An antibody Fv against a Heliorestis convoluta nucleotidyltransferase domain

The binder covered a helix, the following loop and an adjoining strand of a nucleotidyltransferase domain-containing protein from Heliorestis convoluta. All structures and outcomes described here are predictions from a structural model and remain unverified by experiment.

Target sequence: MLPYEKDINKIRSQLIEKFNPIDIILFGSCAKKRVRRGSDIDLCIIISTKNKRETTMEMYLAIESDIDIDFVLFTPDEWLTYKEDLTTFAGLIHRTGVSILDRYSEI

Starting binder: VH: EVQLVQSGAEVKKPGESLKISCKGSGYSFTDGFIGWVRQMPGKGLEWMGVILPGRSDTRYSPSFQGQVTISADKSISTAYLQWSSLKASDTAMYYCARNEEGDGIIRNPFAMAVWGKGTTVTVSS VL: QSVLTQPPSASGTPGQRVTISCSGSSSIIRRRSIYWYQQLPGTAPKLFIYRNNLRHSGVPDRFSGSKSGTSASLAISGLRSEDEADYYCAANLGGAQPWVFGTGTKVTVL

Modelled complex:
């Protein structure tokens, strides 16, 4: 069973419905399958926006979750520019995360 | 330095209108929320509502829905709390507060980390 | 009716451990993050604990937060006279009503 599988799929569905992101990338402890007590859900959201911080706050207000979430947002241009740069946070996420835009499941 | 500067104390009569202000400085005003909290004399803290100023996305506690208006003018980095007709029971301290500032990862999104000093509102005949 | 209930008061002598409870429904306490605020007399509240158990910058490590069952707790170990204040738990409920405060606890240092 994937860590927080039901919770993550509920969050994913809300993000798609309310924000229509280009991609949703699960990273951190859930992506490594090393969840501990008090672990949060780390999500990287690829989305077109002129103000990432405002969009991030809208996500926090709109997305219901029983588990704490940390959102990290990149625009498509930022993601394309940095995802292959291993010295950047985008590079780390790209290397260690898993896209869940389609589904978060073992199958 | 991130600061919230609230307008001065108000002494009003029942039935009068009032608009009090909360001016943010030291950060990008549209990048976080401003919340309003009431504290009646000798009582606890009461959440009134919040605004995300960029799109004027406003949420109210049920106890305050329809009782006050929360608004903002982002051109002057100022949020407002407004009554159309004050009651004696509106006598209280009113705080504004905002979430902690981040650098691209918003931490503590629901934590009220920066507070104004409060605005005292006295409503009496 | 308050969603988060706290004892109205708690007390201890210097050096003692004082624990403040925050009781609510299972849907809130178990499912939502709990925050704690200190309010010194005549001042605005200050954030002390966020996301259940993380200390805000500058908060002494003798303050700790935890949850168990339908209750959250703030513990003050090594009680000091400067800890005499009102303490409030809080939660974000999501949706249309993001925030609620607990009923508050006055801590007295004897």
């Amino acid at each position: 069973m994937l860590p927080y599988e039901k919770d993550i799929n509920k969050i994913r569905s809300q993000l798609i419905e309310k924000f229509n992101p280009i991609d949703i990338i699960l990273f951190g402890s859930c992506a490594k399958k090393r969840v501990r007590r008090g672990s949060d859900i780390d999500l990287c959201i690829i989305i077109s926006t002129k103000n990432k911080r405002e969009t991030t706050m809208e996500m926090y207000l709109a997305i219901e979750s029983d588990i704490d979430i940390d959102f990290v947002l990149f625009t498509p241009d930022e993601w394309l520019t940095y995802k292959e740069d291993l010295t950047t946070f985008a590079g780390l996420i790209h290397r260690t995360g898993v896209s869940i835009l389609d589904r978060y499941s073992e199958i | 330095e991130v600061q919230l500067v609230q307008s001065g104390a108000e002494v009003k009569k029942p039935g009068e209108s009032l608009k009090i202000s909360c001016k943010g400085s030291g950060y990008s005003f549209t990048d976080g929320f401003i919340g309003w909290v009431r504290q009646m004399p000798g009582k606890g803290l009461e959440w009134m509502g919040v605004i995300l100023p960029g799109r004027s996305d406003t949420r109210y506690s049920p106890s305050f829905q329809g009782q006050v208006t929360i608004s903002a003018d982002k051109s002057i980095s100022t949020a407002y709390l407004q009554w159309s007709s004050l009651k004696a029971s509106d006598t209280a301290m009113y705080y504004c507060a905002r979430n902690e500032e981040g650098d691209g990862i918003i931490r503590n999104p629901f934590a009220m980390a920066v507070w104004g000093k409060g605005t005292t509102v006295t409503v009496s005949s | 009716q308050s969603v988060l209930t706290q004892p109205p008061s708690a007390s201890g002598t210097p050096g003692q451990r004082v624990t403040i409870s925050c009781s609510g429904s299972s849907s809130i306490i178990r499912r939502r993050s709990i925050y704690w605020y200190q309010q010194l007399p005549g001042t605005a509240p200050k954030l002390f604990i966020y996301r259940n158990n993380l200390r805000h910058s500058g908060v002494p490590d003798r303050f700790s937060g935890s949850k168990s069952g339908t209750s959250a707790s703030l513990a003050i170990s090594g009680l000091r006279s400067e800890d005499e204040a009102d303490y409030y738990c809080a939660a974000n409920l999501g949706g249309a009503q993001p925030w609620v405060f607990g009923t508050g606890t006055k801590v007295t240092v004897l």

VH lay along the target helix, which presented hydrophobic Met57, Tyr60 and Leu61 beside charged Arg53, Glu54 and Glu58. VL faced an acidic patch that included Asp40, Asp66, Asp68 and Asp70. Numbering is sequential along each chain. Binder residues carry a VH or VL label, and unlabelled residues belong to the target. Each trial was compared with the parent sequence, the best design up to that point.

Trial 1. VL Ser33Arg, in CDR-L1, produced tighter predicted binding than the starting sequence. The serine had hydrogen-bonded to Asp68. The arginine lay against that residue, made a backbone hydrogen bond with it and formed salt bridges with Asp40 and Asp70. A long, positive side chain probably suited this acidic cluster better than a short, neutral one. The swap was carried forward.

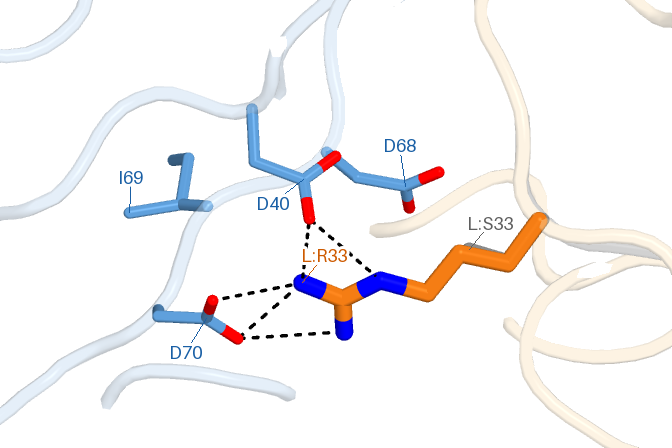
VL Ser33Arg near target Asp40, Asp68 and Asp70, with the old binder overlaid on the new pose; the old side chain is gray, the new one orange and target residues blue. Only one of the repeated predictions is pictured each time, with dashes for its possible hydrogen bonds; the text goes by what most predictions agree on, which may be fewer bonds.

Trial 2. The binder with VH Asn99Gly + Glu101Asp, both in CDR-H3, was predicted to underperform the parent sequence. The aspartate formed a salt bridge with Arg53, which the glutamate had only grazed, while the glycine gave up a faint contact with Met57. The contacts did not readily explain the decline, although glycine may have made the loop too flexible. Neither swap was kept.

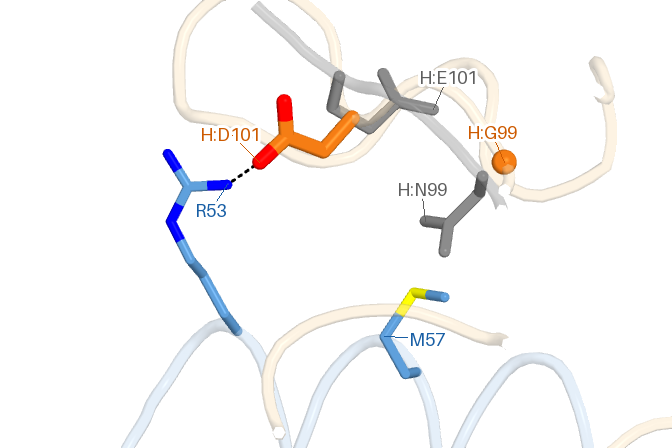
VH Asn99Gly + Glu101Asp with target Arg53 and Met57.

Trial 3. VH Thr30Gln + Leu52Met was assessed, and the modelled binder fell short of the parent sequence. In CDR-H1, the threonine had brushed Asn51 and Glu54, and the glutamine brushed only Glu54. In CDR-H2, the methionine retained the leucine's packing against Glu54, Met57 and Glu58 and also reached Leu61. Broader contact thus came with no overall benefit, for reasons that were unclear, and the pair was dropped.

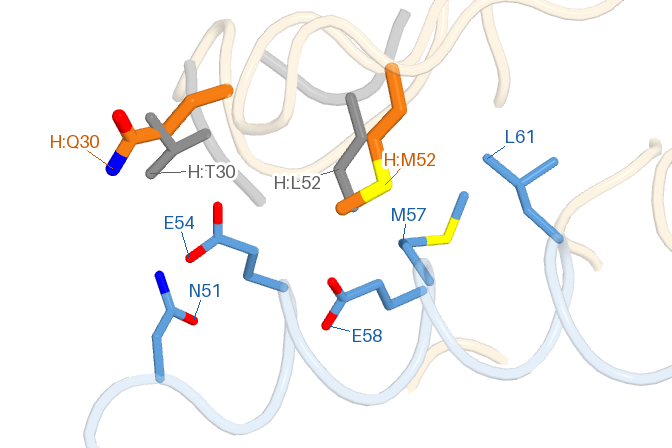
VH Thr30Gln + Leu52Met with target Asn51, Glu54, Met57, Glu58 and Leu61.

Trial 4. VH Gly54Arg + VL Ser27Lys + VL Arg51Lys gave looser predicted binding than the parent sequence. VH Arg54 gained a salt bridge with Glu54, and VL Lys27 gained one with Asp66. In CDR-L2, however, VL Arg51 had paired with Asp40 and Asp70, whereas the lysine scarcely reached Asp70. VL Arg32 also lost its packing against Asp66. Arginine's broad guanidinium group may span neighbouring carboxylates better than lysine's amine, though that swap was not tested alone. The parent sequence stood.

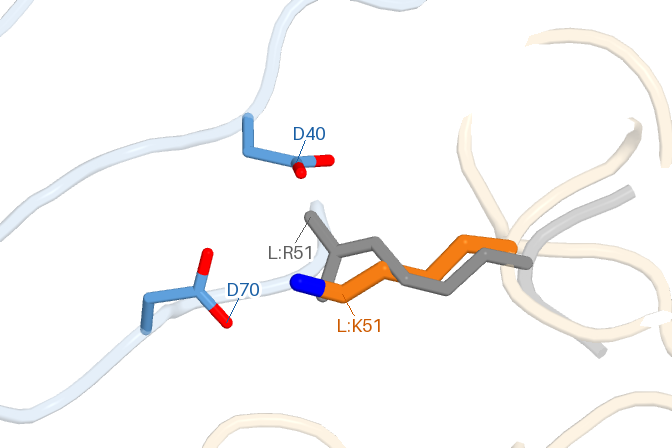
VL Arg51Lys with target Asp40 and Asp70.

Trial 5. The binder with VH Thr30Asn + Leu52Asn + Ile106Leu was predicted to outbind the parent sequence. In CDR-H3, VH Leu106 preserved the isoleucine's contacts with Arg53, Thr56 and Met57 and its backbone hydrogen bond with Tyr60, and added packing against Tyr60. VH Phe33 also came to rest against that tyrosine. VH Asn52 packed only against Met57, leaving Glu54 and Glu58, and VH Asn30 remained peripheral. A closer hydrophobic fit around Tyr60 was a plausible cause, but no single swap could be credited. All three were retained.

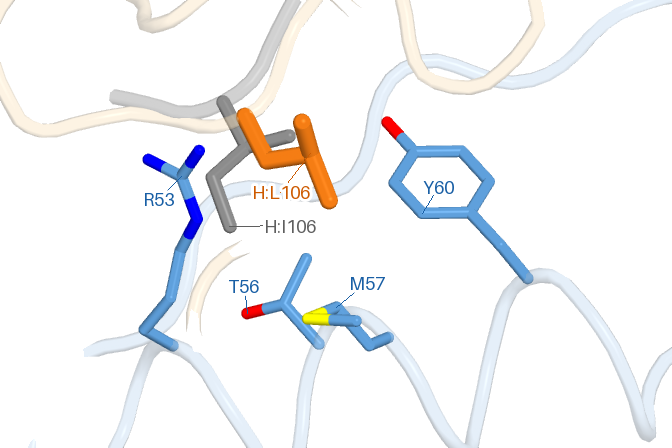
VH Ile106Leu with target Arg53, Thr56, Met57 and Tyr60.

Trial 6. When VH Asn52Asp + VH Arg59Tyr + VL Arg33Tyr was assessed, predicted binding fell far below that of the parent sequence. The variant could not be placed reliably on the target, so its contacts were unknown. The swaps removed the charge that had paired with Asp40 and Asp70, replaced the arginine that had held Leu61, and introduced an acid beside Met57 on an already acidic helix. Any of these could have contributed, and none was kept.

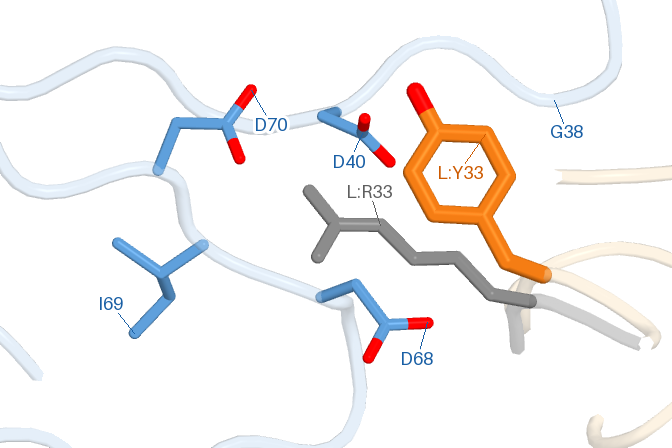
VL Arg33Tyr overlaid on the earlier design's pose, with target Asp40, Asp68 and Asp70.

Trial 7. VH Phe33Tyr + Arg55Ala + Phe110Tyr led to much looser predicted binding, with no dependable pose. In the parent sequence, VH Phe33 had packed against Met57, Tyr60 and Leu61, VH Phe110 had lightly touched the latter two, and VH Arg55 had formed a salt bridge with Glu58. Alanine could not supply that bridge, and the added hydroxyls may have fitted poorly against a hydrophobic surface. The set was discarded with these effects unseparated.

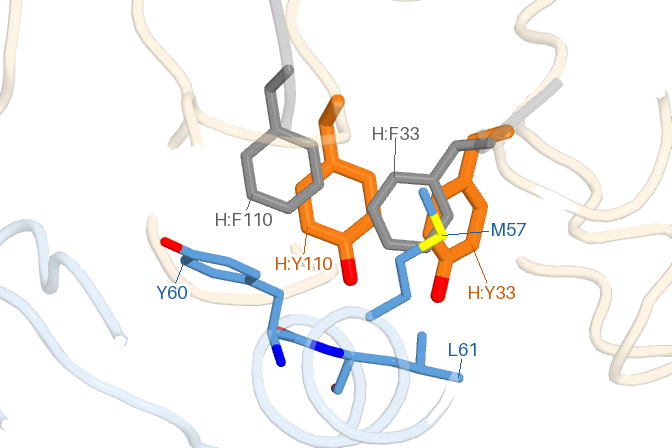
VH Phe33Tyr + Phe110Tyr with target Met57, Tyr60 and Leu61.

Trial 8. The binder with VL Arg32Gly, in CDR-L1, was predicted to underperform the parent sequence by a wide margin. The arginine had hydrogen-bonded to the Ser65 backbone, packed against Asp66 and paired with Asp68, whereas the glycine made no lasting contact. VL Arg33 took over the Asp68 salt bridge, but VH Ile105 lost its packing against Phe89 and VH Leu106 its hydrogen bond with Tyr60. This lone swap suggested that the arginine's hold on the target loop helped to seat the whole Fv. The arginine stayed.

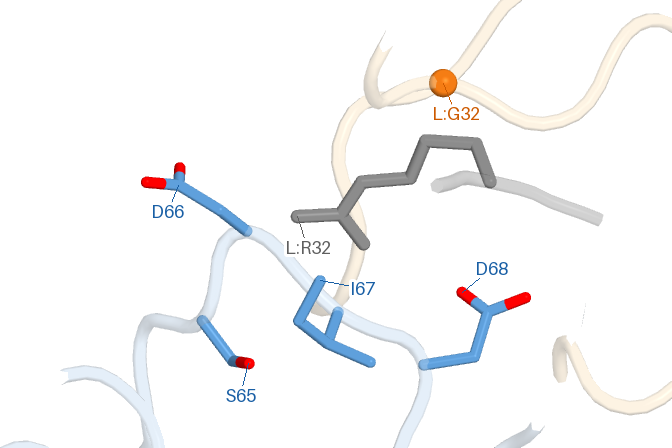
VL Arg32Gly with target Ser65, Asp66, Ile67 and Asp68.

Trial 9. VH Phe33Leu + VL Arg32Glu + VL Gly94Arg was assessed, and the computed result was far poorer than for the parent sequence. No trustworthy pose emerged. Glutamate put a negative charge where arginine had met Asp66 and Asp68, making repulsion a likely factor. The swaps also removed the aromatic ring that had lain on the helix and added bulk in CDR-L3, where glycine had skimmed Ser65. None was adopted.

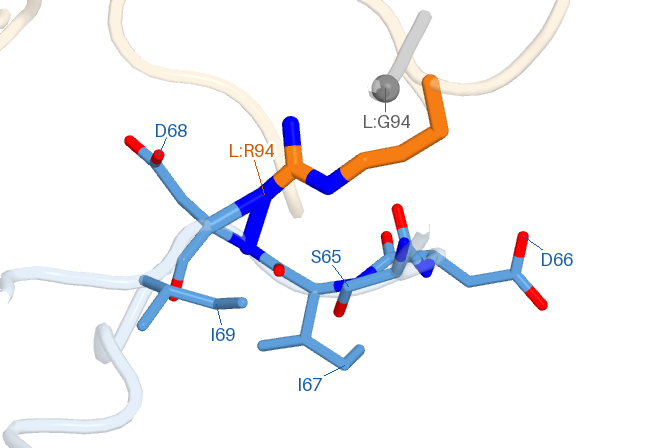
VL Gly94Arg with target Ser65, Asp66, Ile67 and Asp68.

Trial 10. VH Arg59Asn + VL Gln97Asn produced much weaker predicted binding than the parent sequence. In CDR-H2, the arginine had packed against Leu61 and hydrogen-bonded to its backbone, while the shorter asparagine hardly reached it. VH Asp57 also lost its packing there. VL position 97 made no sustained contact in either form, so the loss of arginine was the likelier cause, consistent with trial 6. Both swaps were rejected.

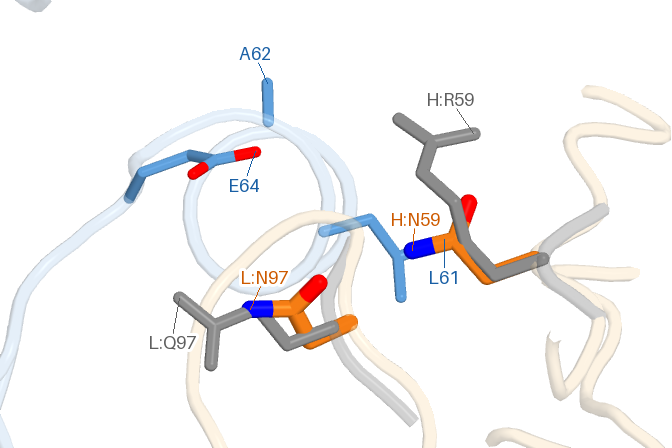
VH Arg59Asn + VL Gln97Asn with target Leu61, Ala62 and Glu64.

Trial 11. The binder with VH Glu101Asp + VL Gly95Pro was predicted to outbind the parent sequence. In CDR-L3, the glycine had only skimmed the end of the helix and the following loop, whereas the proline packed against Leu61, Ile63 and Glu64. Its ring probably added nonpolar contact and stiffened CDR-L3. The aspartate maintained the Arg53 salt bridge that the glutamate had by then acquired. Neither swap was isolated, but the new contacts pointed toward the proline. Both were carried forward, although VL Arg32 no longer paired with Asp68.

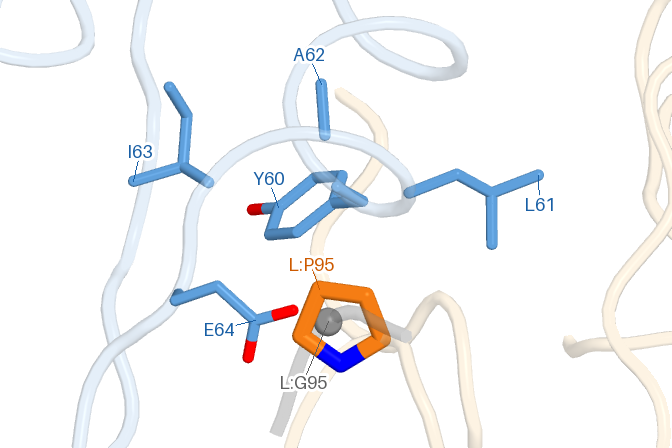
VL Gly95Pro with target Leu61, Ile63 and Glu64.

Trial 12. VH Asn30Thr + VH Asp57Ser + VL Arg30Glu was assessed, and the modelled binder performed much like the parent sequence. VL Glu30 formed a salt bridge with Arg37 and a backbone hydrogen bond with Gly38, which the arginine had merely brushed. VH Ser57 and VH Asn52 gained hydrogen bonds with Glu58, but VH Arg55 lost its salt bridge there. VH position 30 stayed marginal. Gains and losses may have cancelled, and the parent sequence was kept.

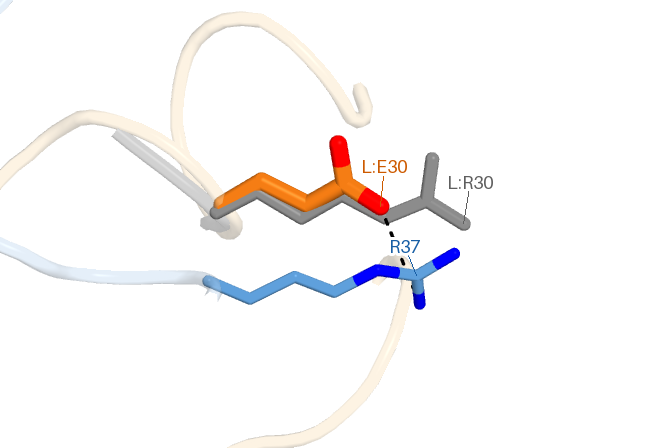
VL Arg30Glu with target Arg37.

Trial 13. VL Arg30Glu + Asn92Tyr gave predicted binding roughly equivalent to that of the parent sequence. This time the glutamate only grazed Gly38, so its pairing with Arg37 appeared unreliable. In CDR-L3, the tyrosine exchanged the asparagine's hydrogen bond with Asp68 for light contact with Tyr60, Leu61 and Asp68, while VL Ala96 gained a backbone hydrogen bond with Glu64. Both positions seemed tolerant, and neither swap was adopted.

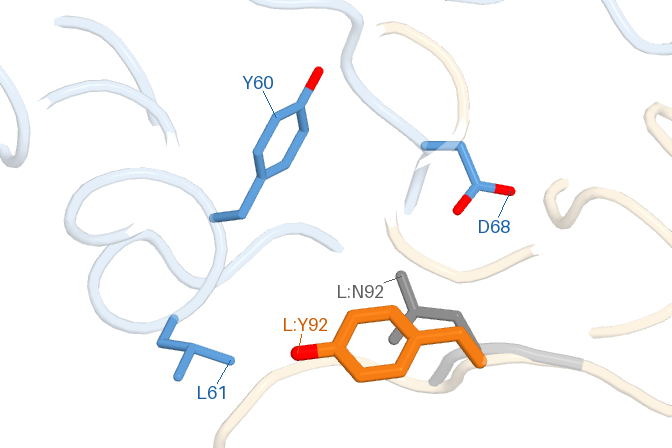
VL Asn92Tyr with target Tyr60, Leu61 and Asp68.

Trial 14. The binder with VH Gly104Ser, in CDR-H3, was predicted to fall far short of the parent sequence. The glycine had only brushed Arg53, and the serine made no persistent contact. Nearby, VH Leu106 lost its packing against Tyr60, although an unfavorable approach of VH Arg98 to Arg53 also disappeared. Direct contacts explained little of so large a drop; the loop may have needed a backbone conformation that glycine adopts most easily. The glycine was retained.

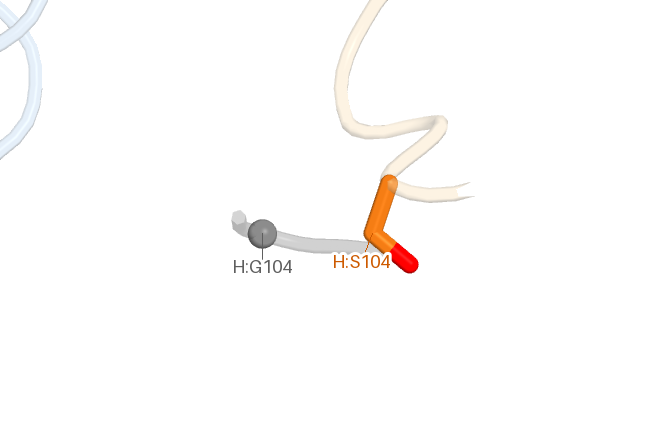
VH Gly104Ser with the old binder overlaid on the new pose and no target residue close enough to be drawn.

The best design was that of trial 11, which had a confidently modelled interface and far better predicted binding than the start. It carried VH Thr30Asn + Leu52Asn + Glu101Asp + Ile106Leu and VL Ser33Arg + Gly95Pro.

Final binder: VH: EVQLVQSGAEVKKPGESLKISCKGSGYSFNDGFIGWVRQMPGKGLEWMGVINPGRSDTRYSPSFQGQVTISADKSISTAYLQWSSLKASDTAMYYCARNEDGDGILRNPFAMAVWGKGTTVTVSS VL: QSVLTQPPSASGTPGQRVTISCSGSSSIIRRRRIYWYQQLPGTAPKLFIYRNNLRHSGVPDRFSGSKSGTSASLAISGLRSEDEADYYCAANLGPAQPWVFGTGTKVTVL

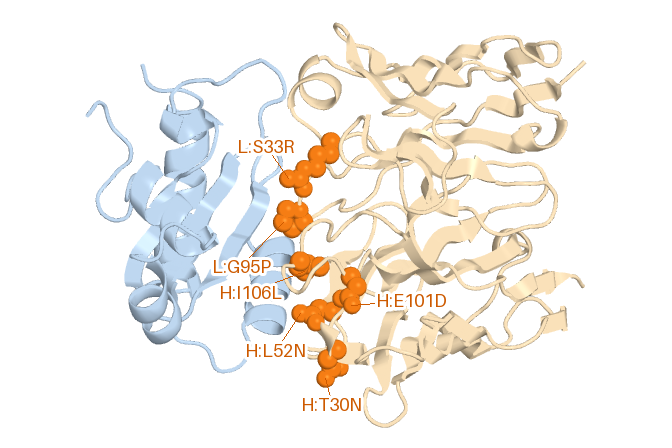
The whole final complex, with the target pale blue, the binder pale orange and side chains that differ from the start as orange spheres.

Against this target, the predictions favored arginine facing the acidic patch: VL Arg33 and VL Arg51 at Asp40 and Asp70, and VL Arg32 along Ser65 and Asp66. On the helix, they favored nonpolar side chains around Met57, Tyr60 and Leu61, supplied by VH Phe33, VH Leu106 and VH Phe110, with VL Pro95 at the helix end. VH Arg59 held the Leu61 backbone, while VH Arg55 and VH Asp101 complemented Glu58 and Arg53. Support was most direct for VL Arg32, VL Arg33 and the loop residue VH Gly104, each examined by a single swap. The predictions argued against replacing these and, less directly, against shortening VL Arg51 or VH Arg59, placing acids opposite the acidic patch, or adding hydroxyls to the phenylalanines. Extra salt bridges at the rim did not reliably improve predicted binding.